# Matching a mixed greasy and charged surface on an epimerase-family protein

The difficulty with this site is that it asks for two kinds of chemistry at once. Leucines, isoleucines, alanines and a proline offer nonpolar surface, while aspartates, a glutamate, an arginine and a lysine sit close among them. A binder needs greasy side chains for the first group and well-placed polar or charged ones for the second, and a side chain that suits one spot may be wrong for its neighbor.

The target is an NAD-dependent epimerase/dehydratase family protein from Sphingobacteriaceae, and the sequence shown may be one domain of it. The binder is an antibody Fv, with residues marked H: for the heavy chain and L: for the light chain. Structures were modelled, and each change's effect on binding was judged by computation, not measured. Whether any of these designs really binds is unknown.

Target sequence: MRVLVTGSSGRLGAVTVQHLRTHGHDVTGIDLIPAETTDALIDILNKDAVLAVTQNIDAIIHTAAIHGKHYELNYPREAFIDVNIYGTLNLLNACVTNGISKLLYTSTTSIYGDV

Starting design: VH: QVQLQESGAELVRPGASVKLSCKASGYSSIFYFMNWVKQRPGQGLEWIGNIYSFDGDINYNQKFKDKATLTVDKSSNTAYIQLSSPTSEDSAVYYCTRLDSLKVYWGQGTTLTVSA VL: DIQLTQSPALMSASPGEKVTMTCSASSSVKSLYWYQQKPRSSPKPWIYLASKLASGVPARFSGSGSGTSYSLTISSMEAEDAATYYCQQLQRYPFTFGGGTKLELK

A model of the two together, with the target as the first chain:
């Protein structure tokens, strides 16, 4: 199966890419940070790039998110909305446009403020 | 569309510190890496490093770690490269580049000449 | 560091000839890019992710390859294609470039 993994340089994303590859899947990792598990440096806020990278994808595993570290750095609330909502909307629109019927969205383990 | 505008050409004496700038406009994302690339006359391209626009996190090419200092002013969307103790080996065109997903945007380049 | 070796360093082609140049990586990469540079100009994005043409790049250009071996091909040389071509990997820091292939009109 051809699988796209967002957040592929993060802890969960990297393990997900590695696991899927050992099970024979054709995995494309995307992130802003380079890693062995990241095949393209793509910002999910870029609609055209998301559409292009999903043209030959059967399923998406979405692990990218802004997390509590960004909140601790006093990120504007609009930045959280941009990444967590509009980035996800770009992936959903790509599923409609490119005929992708399977999307798994992982919940972030980060929370706003101290836990 | 992202546009990158670099500062003008510089002529400096050896040892006189110099700071070049690159202003980003056109795209509103505040989450990007600004890269710097060096090209000496008649030679190839060398990646110097990059800096994350939001928190200033830096990745240097080890070759340039003691030569270049990267900074960013996120309020003006401007990235800077400062070259310490310039020599004739630092005479080059300096490009800023930004990866916007699949596309790479390049500034027009700033020519630095270090006088003999 | 991942070393990129471009071959040949210099080549000539007559109009209409097929041109192929290579970029060899010291370890496996997937994120490979090509740029076209003409004198006194900044490099222009030419090919993304080994095979995707940048906006405005003529269809006579193509890119191929995987792992450690990549190529850029011009199906039919035109005078305007005379330039220096660089590859770059964005897989691992430092984001190294190849040494370039200078393509001249014969």
């Amino acid at each position: 199966m051809r699988v796209l993994v967002t957040g592929s340089s993060g802890r969960l994303g990297a393990v997900t890419v590695q696991h899927l590859r050992t099970h024979g899947h054709d995995v494309t990792g995307i992130d802003l940070i380079p890693a062995e598990t990241t095949d393209a440096l793509i910002d999910i806020l870029n609609k055209d790039a998301v559409l292009a990278v999903t043209q030959n994808i059967d399923a998406i595993i979405h692990t990218a998110a802004i997390h509590g570290k960004h909140y601790e750095l006093n990120y504007p609330r609009e930045a959280f909305i941009d990444v967590n909502i509009y980035g996800t909307l770009n992936l959903l629109n790509a599923c409609v446009t490119n005929g992708i019927s399977k999307l798994l969205y992982t919940s972030t383990t980060s929370i706003y403020g101290d836990v | 569309q992202v546009q990158l505008q670099e500062s003008g050409a510089e002529l400096v004496r050896p040892g006189a510190s110099v700071k070049l700038s690159c202003k980003a406009s056109g795209y509103s994302s505040i989450f990007y890496f600004m890269n710097w690339v060096k090209q000496r006359p008649g030679q190839g391209l060398e990646w110097i490093g990059n800096i994350y626009s939001f928190d200033g996190d830096i990745n240097y090419n080890q070759k340039f770690k003691d030569k270049a200092t990267l900074t960013v002013d996120k309020s003006s969307n401007t990235a800077y490269i400062q070259l310490s103790s310039p020599t004739s080996e630092d005479s080059a065109v300096y490009y800023c580049t930004r990866l916007d997903s699949l596309k790479v945007y390049w500034g027009q380049g700033t020519t630095l000449t270090v006088s003999a | 560091d991942i070393q990129l070796t471009q071959s040949p360093a210099l080549m000539s082609a007559s109009p209409g000839e097929k041109v192929t140049m290579t970029c060899s990586a010291s370890s496996s990469v997937k994120s490979l890019y090509w740029y076209q540079q003409k004198p006194r100009s900044s490099p222009k994005p030419w090919i993304y992710l080994a095979s995707k043409l940048a906006s405005g790049v003529p269809a006579r250009f193509s890119g191929s390859g995987s792992g450690t071996s990549y190529s850029l091909t011009i199906s039919s040389m035109e005078a305007e294609d005379a330039a220096t071509y660089y590859c770059q990997q964005l897989q691992r820091y430092p984001f190294t470039f190849g040494g370039g292939t200078k393509l001249e009109l014969k």

Numbering runs sequentially along each chain as shown, so it won't match the usual antibody schemes. Each round below changed the best design so far and was compared with it.

## The CDR-H3 tip and its neighbors

Round 1 put valine in place of H:Leu99. The change is predicted to destabilize the complex strongly, so the starting design was kept. H:Leu99 had rested against target Leu41, a nonpolar pairing. The model gave no reliable placement for the valine. Valine is just as greasy but shorter, so it may simply fill less of the space beside Leu41.

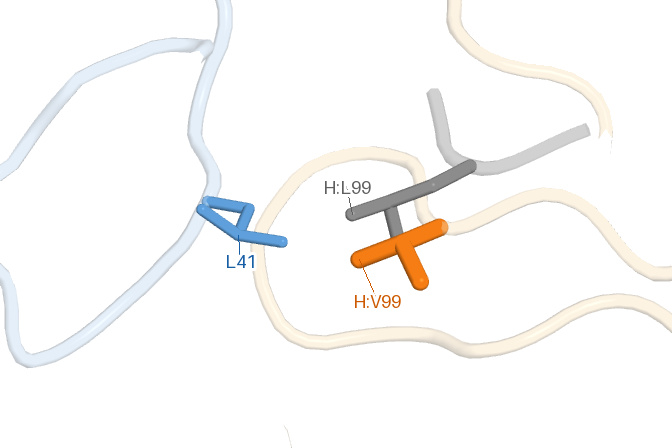
Close-up of valine in place of H:Leu99, with target Leu41; the old side chain is gray, the new one orange and the target blue. Here and below, any dashes link polar atoms that lie close in one sampled model; the text goes by what most predictions agree on, which may be fewer bonds.

Round 2 combined aspartate in place of H:Phe31, in CDR-H1, with methionine in place of H:Ser101, in CDR-H3. The pair made a much poorer predicted binder and was dropped. H:Phe31 had lain against target Ile66, Tyr75, Ala79 and Val83, while H:Ser101 touched Ile42 and Asn46 and hydrogen-bonded to the backbone of Asp43. Neither new side chain could be placed with confidence. A charged aspartate is a poor substitute among mostly nonpolar neighbors, and methionine can't replace serine's hydrogen bond, but the round can't divide the blame.

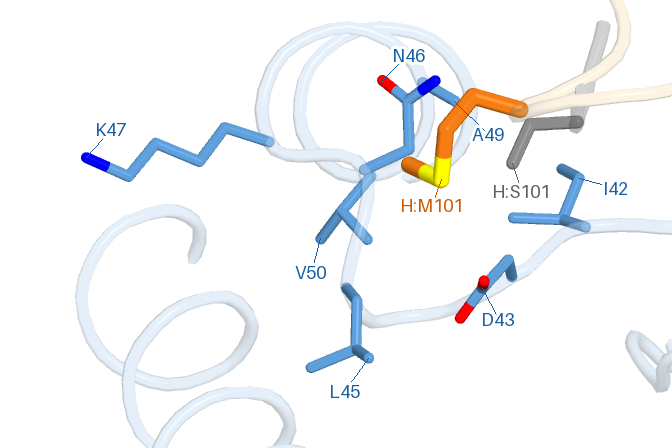
Close-up of methionine in place of H:Ser101, laid onto the earlier design's pose, with target residues including Ile42, Asp43 and Asn46.

Round 3 paired asparagine in place of H:Ser101 with methionine in place of L:Leu49, in CDR-L2. The double change is less likely to bind, by the model, and the starting design stayed in front. L:Leu49 had touched target Ala40, and H:Ser101 had the contacts just described. The new positions of both side chains were too uncertain to interpret. Asparagine is polar like serine but bulkier, which may matter here; the methionine could equally be at fault.

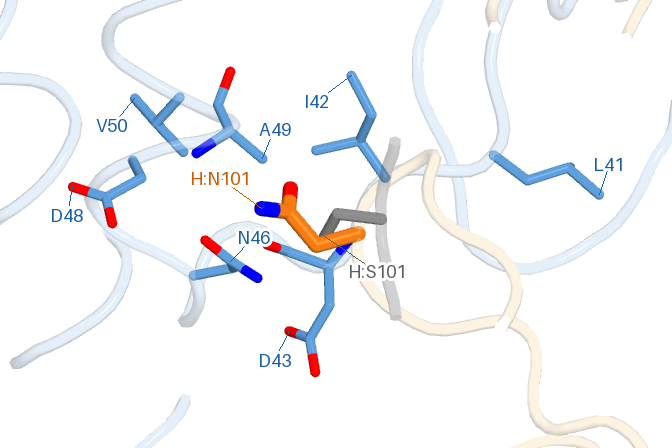
Close-up of asparagine in place of H:Ser101, laid onto the earlier design's pose, with target residues including Ile42, Asp43 and Asn46.

Round 4 placed tyrosine in place of H:Leu102, also in CDR-H3. A large predicted loss followed, and the replacement was not carried forward. The leucine had nestled against target Ile42 and Ala49, both nonpolar. No trustworthy position emerged for the tyrosine, whose larger ring and polar hydroxyl probably suit that greasy spot less well.

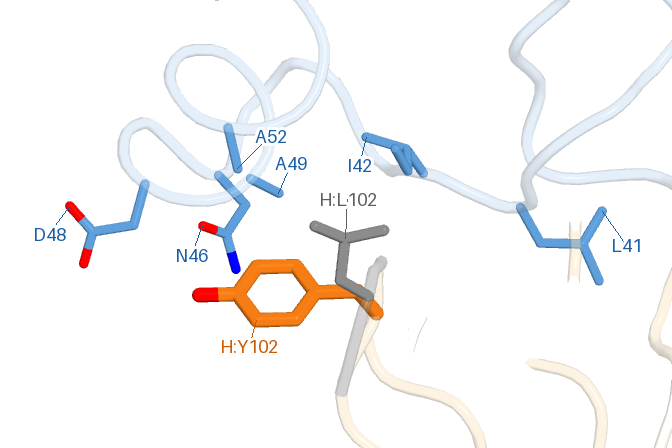
Close-up of tyrosine in place of H:Leu102, with target residues including Ile42 and Ala49.

## CDR-H1 and CDR-H2 over the Asp43 stretch

Round 5 put tyrosine in place of H:Phe31. It is a better predicted binder than the starting design and became the best design so far. The phenylalanine's neighbors had been target Ile66, Tyr75, Ala79 and Val83. The tyrosine instead lay against Asp43, Leu45 and Asn46, and its backbone hydrogen-bonded to Asn46. There was a price: H:Phe33 lost Ile33, H:Ser101 lost its bond to the Asp43 backbone, and H:Leu102 lost Ile42. Tyrosine keeps the aromatic ring and adds a polar group, a plausible match for this more polar setting.

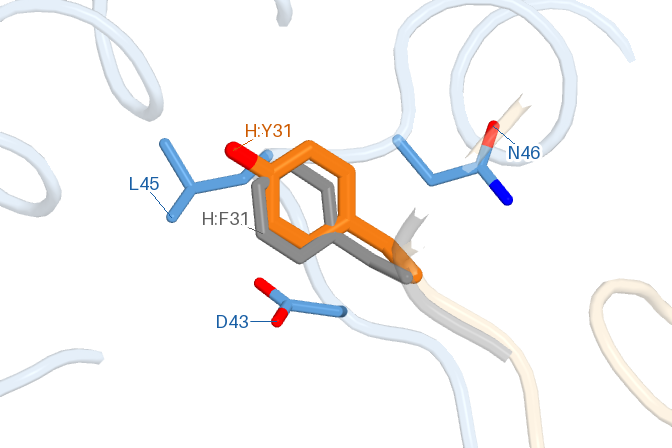
Close-up of tyrosine in place of H:Phe31, with the old binder laid onto the new pose and target Asp43, Leu45 and Asn46.

Round 6 put phenylalanine in place of H:Tyr52, in CDR-H2. This is predicted to destabilize the complex by a wide margin, and the round 5 design was kept. H:Tyr52 had touched target Leu32 and Asp43 and hydrogen-bonded to Asp43. The phenylalanine had no dependable placement. Without a hydroxyl its side chain can't make that hydrogen bond, which probably contributed to the loss.

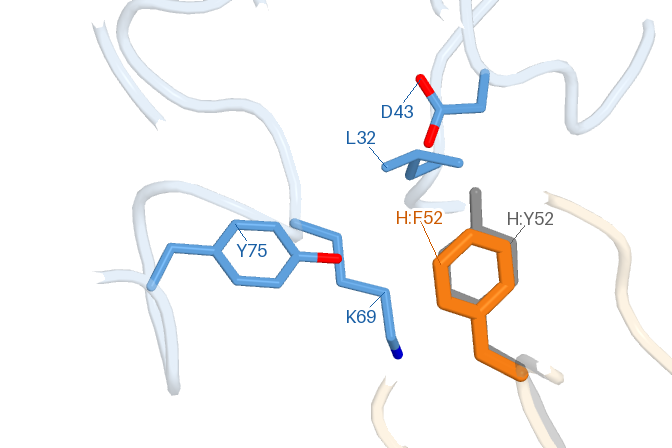
Close-up of phenylalanine in place of H:Tyr52, laid onto the earlier design's pose, with target Leu32, Asp43, Lys69 and Tyr75.

## CDR-L3 along the Pro34 to Thr38 edge

Round 7 put lysine in place of L:Gln91. Predicted binding was essentially unchanged, so the best design so far kept its glutamine. That glutamine hydrogen-bonded to the backbone of target Ala35, Glu36 and Thr38 and lay against Glu36. The lysine gave up only the bond to Ala35, while H:Tyr31 gained Tyr75 and H:Ser101 regained the Asp43 backbone and Asn46. Lysine is also polar and able to hydrogen-bond, which may be why it was tolerated.

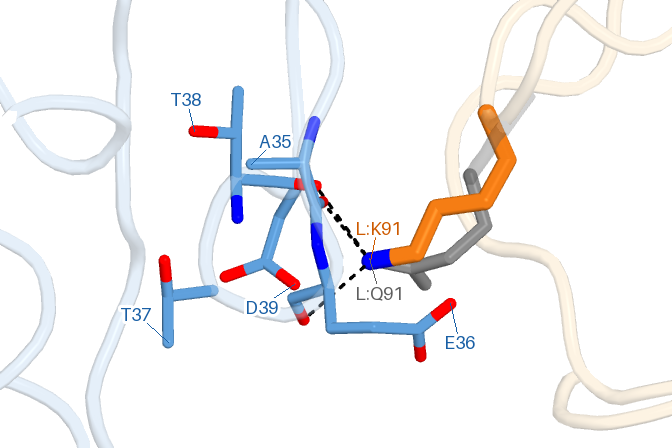
Close-up of lysine in place of L:Gln91, with target residues from Ala35 to Asp39.

Round 8 joined phenylalanine in place of H:Tyr31 with arginine in place of L:Gln91. Together they are much less likely to bind, by the model, and neither was kept. The tyrosine's contacts with target Asp43, Leu45 and Asn46 and the glutamine's backbone bonds were both at stake, and neither new side chain settled into a position the model could support. Loss of the tyrosine's polar group fits round 5, but the arginine may share the blame.

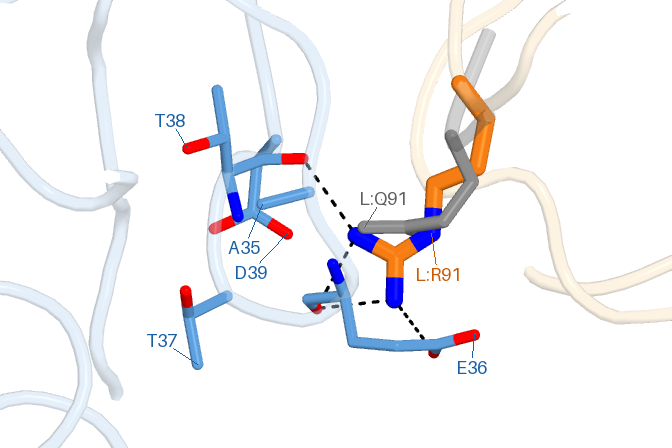
Close-up of arginine in place of L:Gln91, with target residues from Ala35 to Asp39.

Round 9 put leucine in place of L:Arg92. The predicted gain was large, and this became the best design so far. In the starting model the arginine had formed a salt bridge with target Glu36, but by this stage it made only slight contact with Pro34 and Glu36. The leucine settled against Ala35 and Glu36. H:Ser101 also regained the Asp43 backbone and Asn46, and H:Leu102 regained Ile42. A nonpolar side chain probably suits Ala35 better than a charge with no firm partner.

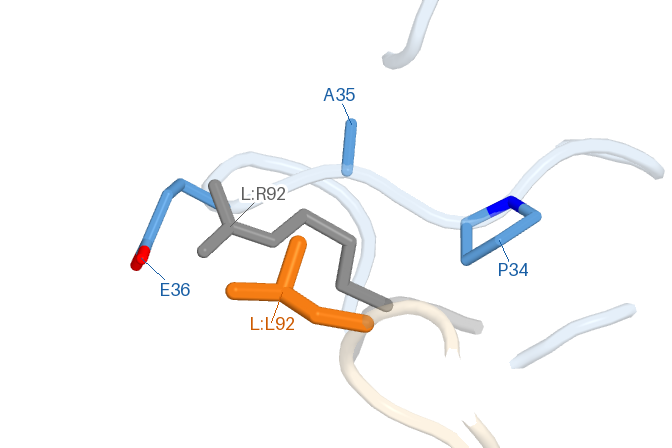
Close-up of leucine in place of L:Arg92, with target Pro34, Ala35 and Glu36.

## The two third loops, CDR-H3 and CDR-L3

Round 10 put glutamate in place of H:Asp100. It is a poorer predicted binder, and the aspartate stayed. The local contacts alone would suggest otherwise: the aspartate was only grazing target Asn46, and the glutamate hydrogen-bonded to it. Next door, however, H:Ser101 gained a hydrogen bond to Asn46 but lost its packing there, its contact with Ile42 and its bond to the Asp43 backbone. The longer acid may have disturbed its neighbor.

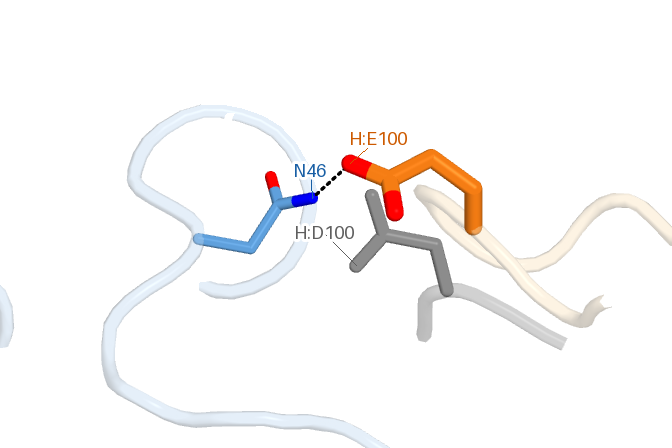
Close-up of glutamate in place of H:Asp100, with target Asn46.

Round 11 put phenylalanine in place of L:Tyr93. The model predicted a loss, and the tyrosine was retained. Both side chains rested against target Pro34, so the contacts don't explain the drop. The only chemical difference is the missing hydroxyl, whose role here remains unclear.

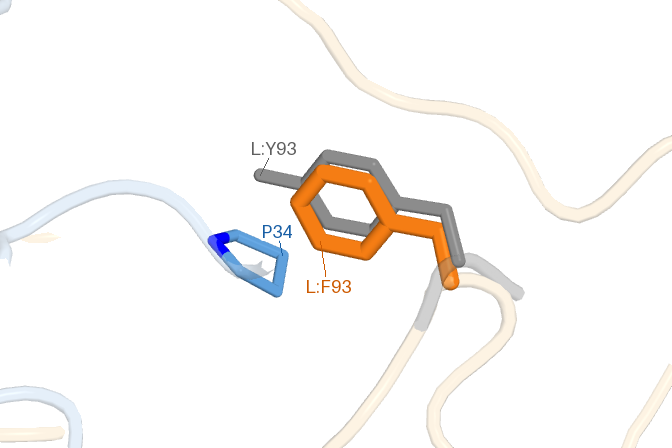
Close-up of phenylalanine in place of L:Tyr93, with target Pro34.

## CDR-H2 and CDR-L1 at the charged flanks

Round 12 again put phenylalanine in place of H:Tyr52, now in the design carrying L:Leu92. This time predicted binding held level, and the best design so far was left as it was. Here the tyrosine had lain against target Lys69 and hydrogen-bonded to His70, rather than engaging Asp43. The phenylalanine had only a faint contact with Tyr75, and H:Asp57 lost its salt bridge with Lys69. Why those losses cost nothing overall isn't clear from the contacts.

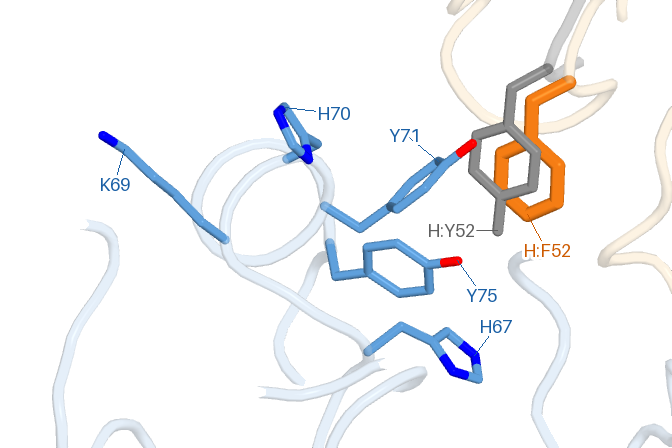
Close-up of phenylalanine in place of H:Tyr52, with target His67, Lys69, His70, Tyr71 and Tyr75.

Round 13 combined tryptophan in place of H:Asp57, in CDR-H2, with arginine in place of L:Lys30, in CDR-L1. The pair is predicted to stabilize the complex and became the best design so far. H:Asp57 had paired with target Lys69; the tryptophan kept contact with Lys69 and added Leu32 and Ile33. The arginine, like the lysine, formed a salt bridge with Asp39 despite lying near the like-charged Arg21, and it also hydrogen-bonded to the backbone of Val27. The binder shifted, restoring H:Tyr31's contacts with Asp43 and Asn46 but costing H:Leu99 and H:Ser101 some of theirs. Tryptophan's large nonpolar surface suits Leu32 and Ile33, though the gain belongs to the pair.

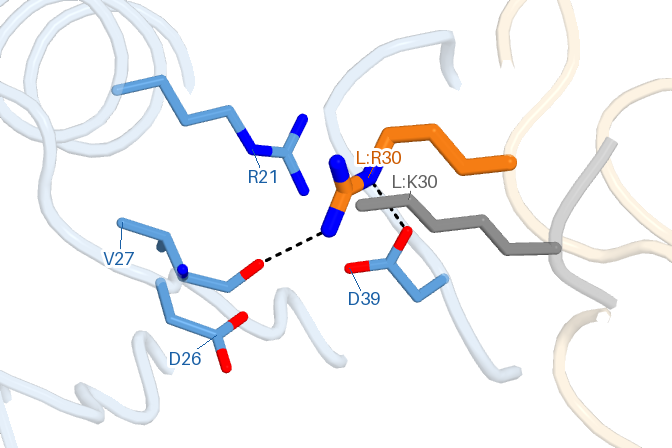
Close-up of arginine in place of L:Lys30, with target Arg21, Asp26, Val27 and Asp39.

## The outer edge of CDR-H1 and its border with CDR-H2

Round 14 put histidine in place of H:Tyr27. The model saw no real difference, and the tyrosine stayed. Both side chains only brushed target Asp48. Elsewhere, H:Asp55 lost a hydrogen bond to Tyr75 and H:Trp57 lost Leu32. So light a contact probably leaves residue 27 little influence.

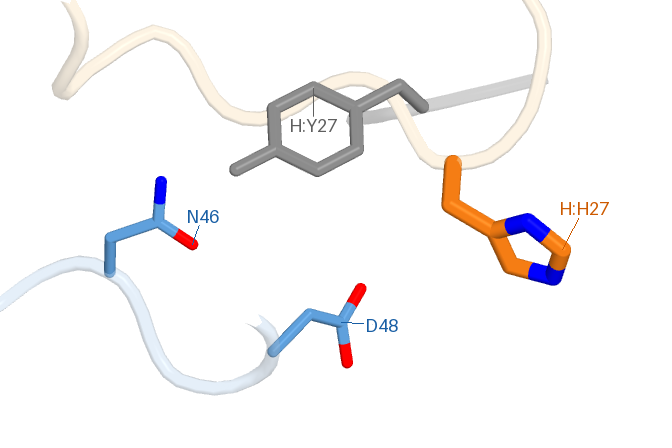
Close-up of histidine in place of H:Tyr27, with target Asn46 and Asp48.

Round 15 paired glutamate in place of H:Tyr27 with threonine in place of H:Ser29. Predicted binding was again about level, and neither replacement was adopted. The glutamate sat near target Asp48, which has the same charge, while the threonine made firmer contact with Asn46 than the serine had. L:Tyr93 lost Leu41. A small benefit from one change may have offset a small cost from the other, but the round can't show that.

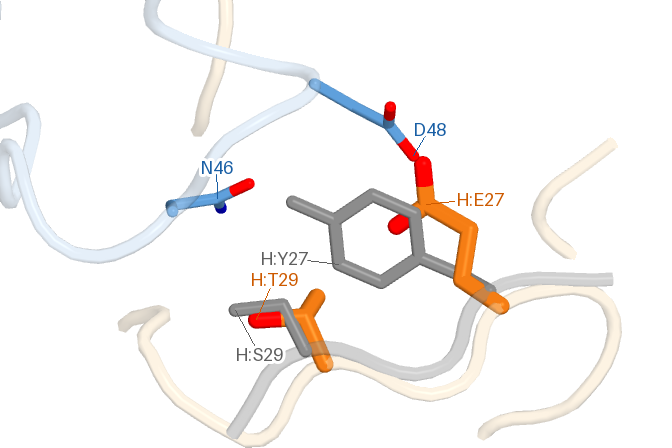
Close-up of glutamate in place of H:Tyr27 and threonine in place of H:Ser29, with target Asn46 and Asp48.

Round 16 joined glycine in place of H:Phe33 with isoleucine in place of H:Tyr52. The result is a poorer predicted binder, and both original residues were kept. H:Phe33 had touched target Leu41, while H:Tyr52 had touched Leu32 and Asp43 and hydrogen-bonded to Asp43. Neither replacement held a lasting contact. The binder shifted, and H:Tyr31 exchanged Asp43, Leu45 and its backbone bond to Asn46 for Tyr75 and Ala79. Removing two aromatic side chains probably weakened this region, but their shares can't be separated.

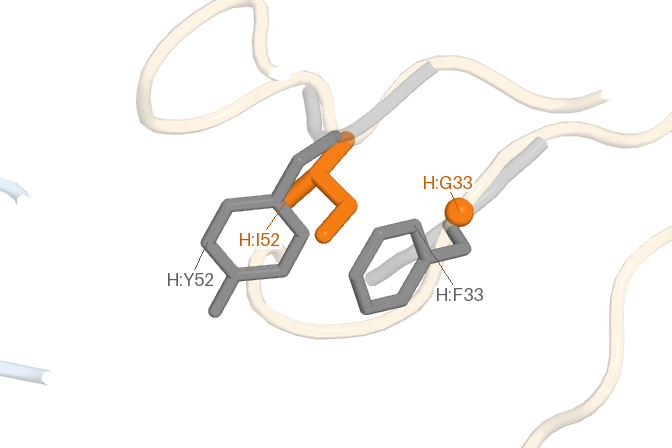
Close-up of isoleucine in place of H:Tyr52 and glycine in place of H:Phe33, with the old binder laid onto the new pose and no target residue near enough to be drawn.

## The resulting interface

The overall best is the round 13 design, which carries H:Tyr31, H:Trp57, L:Arg30 and L:Leu92. It is a far better predicted binder than the starting design.

Final design: VH: QVQLQESGAELVRPGASVKLSCKASGYSSIYYFMNWVKQRPGQGLEWIGNIYSFDGWINYNQKFKDKATLTVDKSSNTAYIQLSSPTSEDSAVYYCTRLDSLKVYWGQGTTLTVSA VL: DIQLTQSPALMSASPGEKVTMTCSASSSVRSLYWYQQKPRSSPKPWIYLASKLASGVPARFSGSGSGTSYSLTISSMEAEDAATYYCQQLQLYPFTFGGGTKLELK

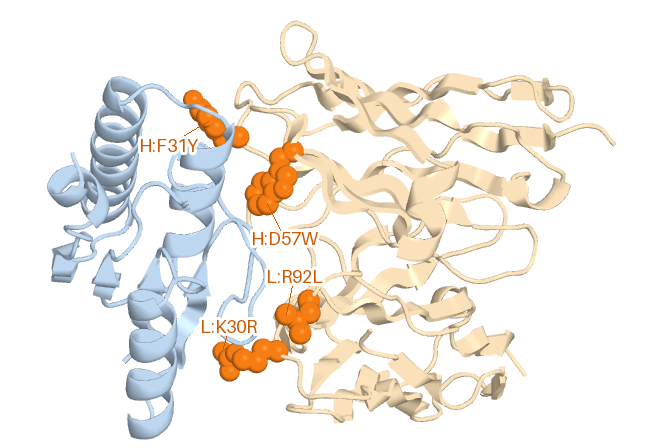
The whole final complex, with the target pale blue, the binder pale orange and the side chains that differ from the start shown as orange spheres.

## What this target wants from a binder

Around target Asp43 to Asn46, the predictions favor an aromatic side chain that also carries a polar group. Tyrosine did better than phenylalanine at H:31, and aspartate there was part of a failed pair. Tyrosine is also the safer choice at H:52, although phenylalanine was costly in one pose and neutral in another.

In CDR-H3, the predictions favor leucine at H:99 and H:102 and aspartate at H:100; the shorter, bulkier or longer substitutes tried there all lost ground. Serine at H:101 looks worth keeping, though both of its replacements were tested alongside other changes.

Against Pro34 and Ala35, leucine at L:92 and tyrosine at L:93 are favored. An arginine at L:92 without a firm partner is best avoided. At L:91 a polar side chain that bonds to the target's backbone seems to be enough: glutamine and lysine scored alike, while arginine was never tested alone.

At the flanks, tryptophan at H:57 beside Leu32 and Ile33 and arginine at L:30 facing Asp39 are favored as a pair, with their separate worth unknown. H:27 appears tolerant, so it offers little leverage.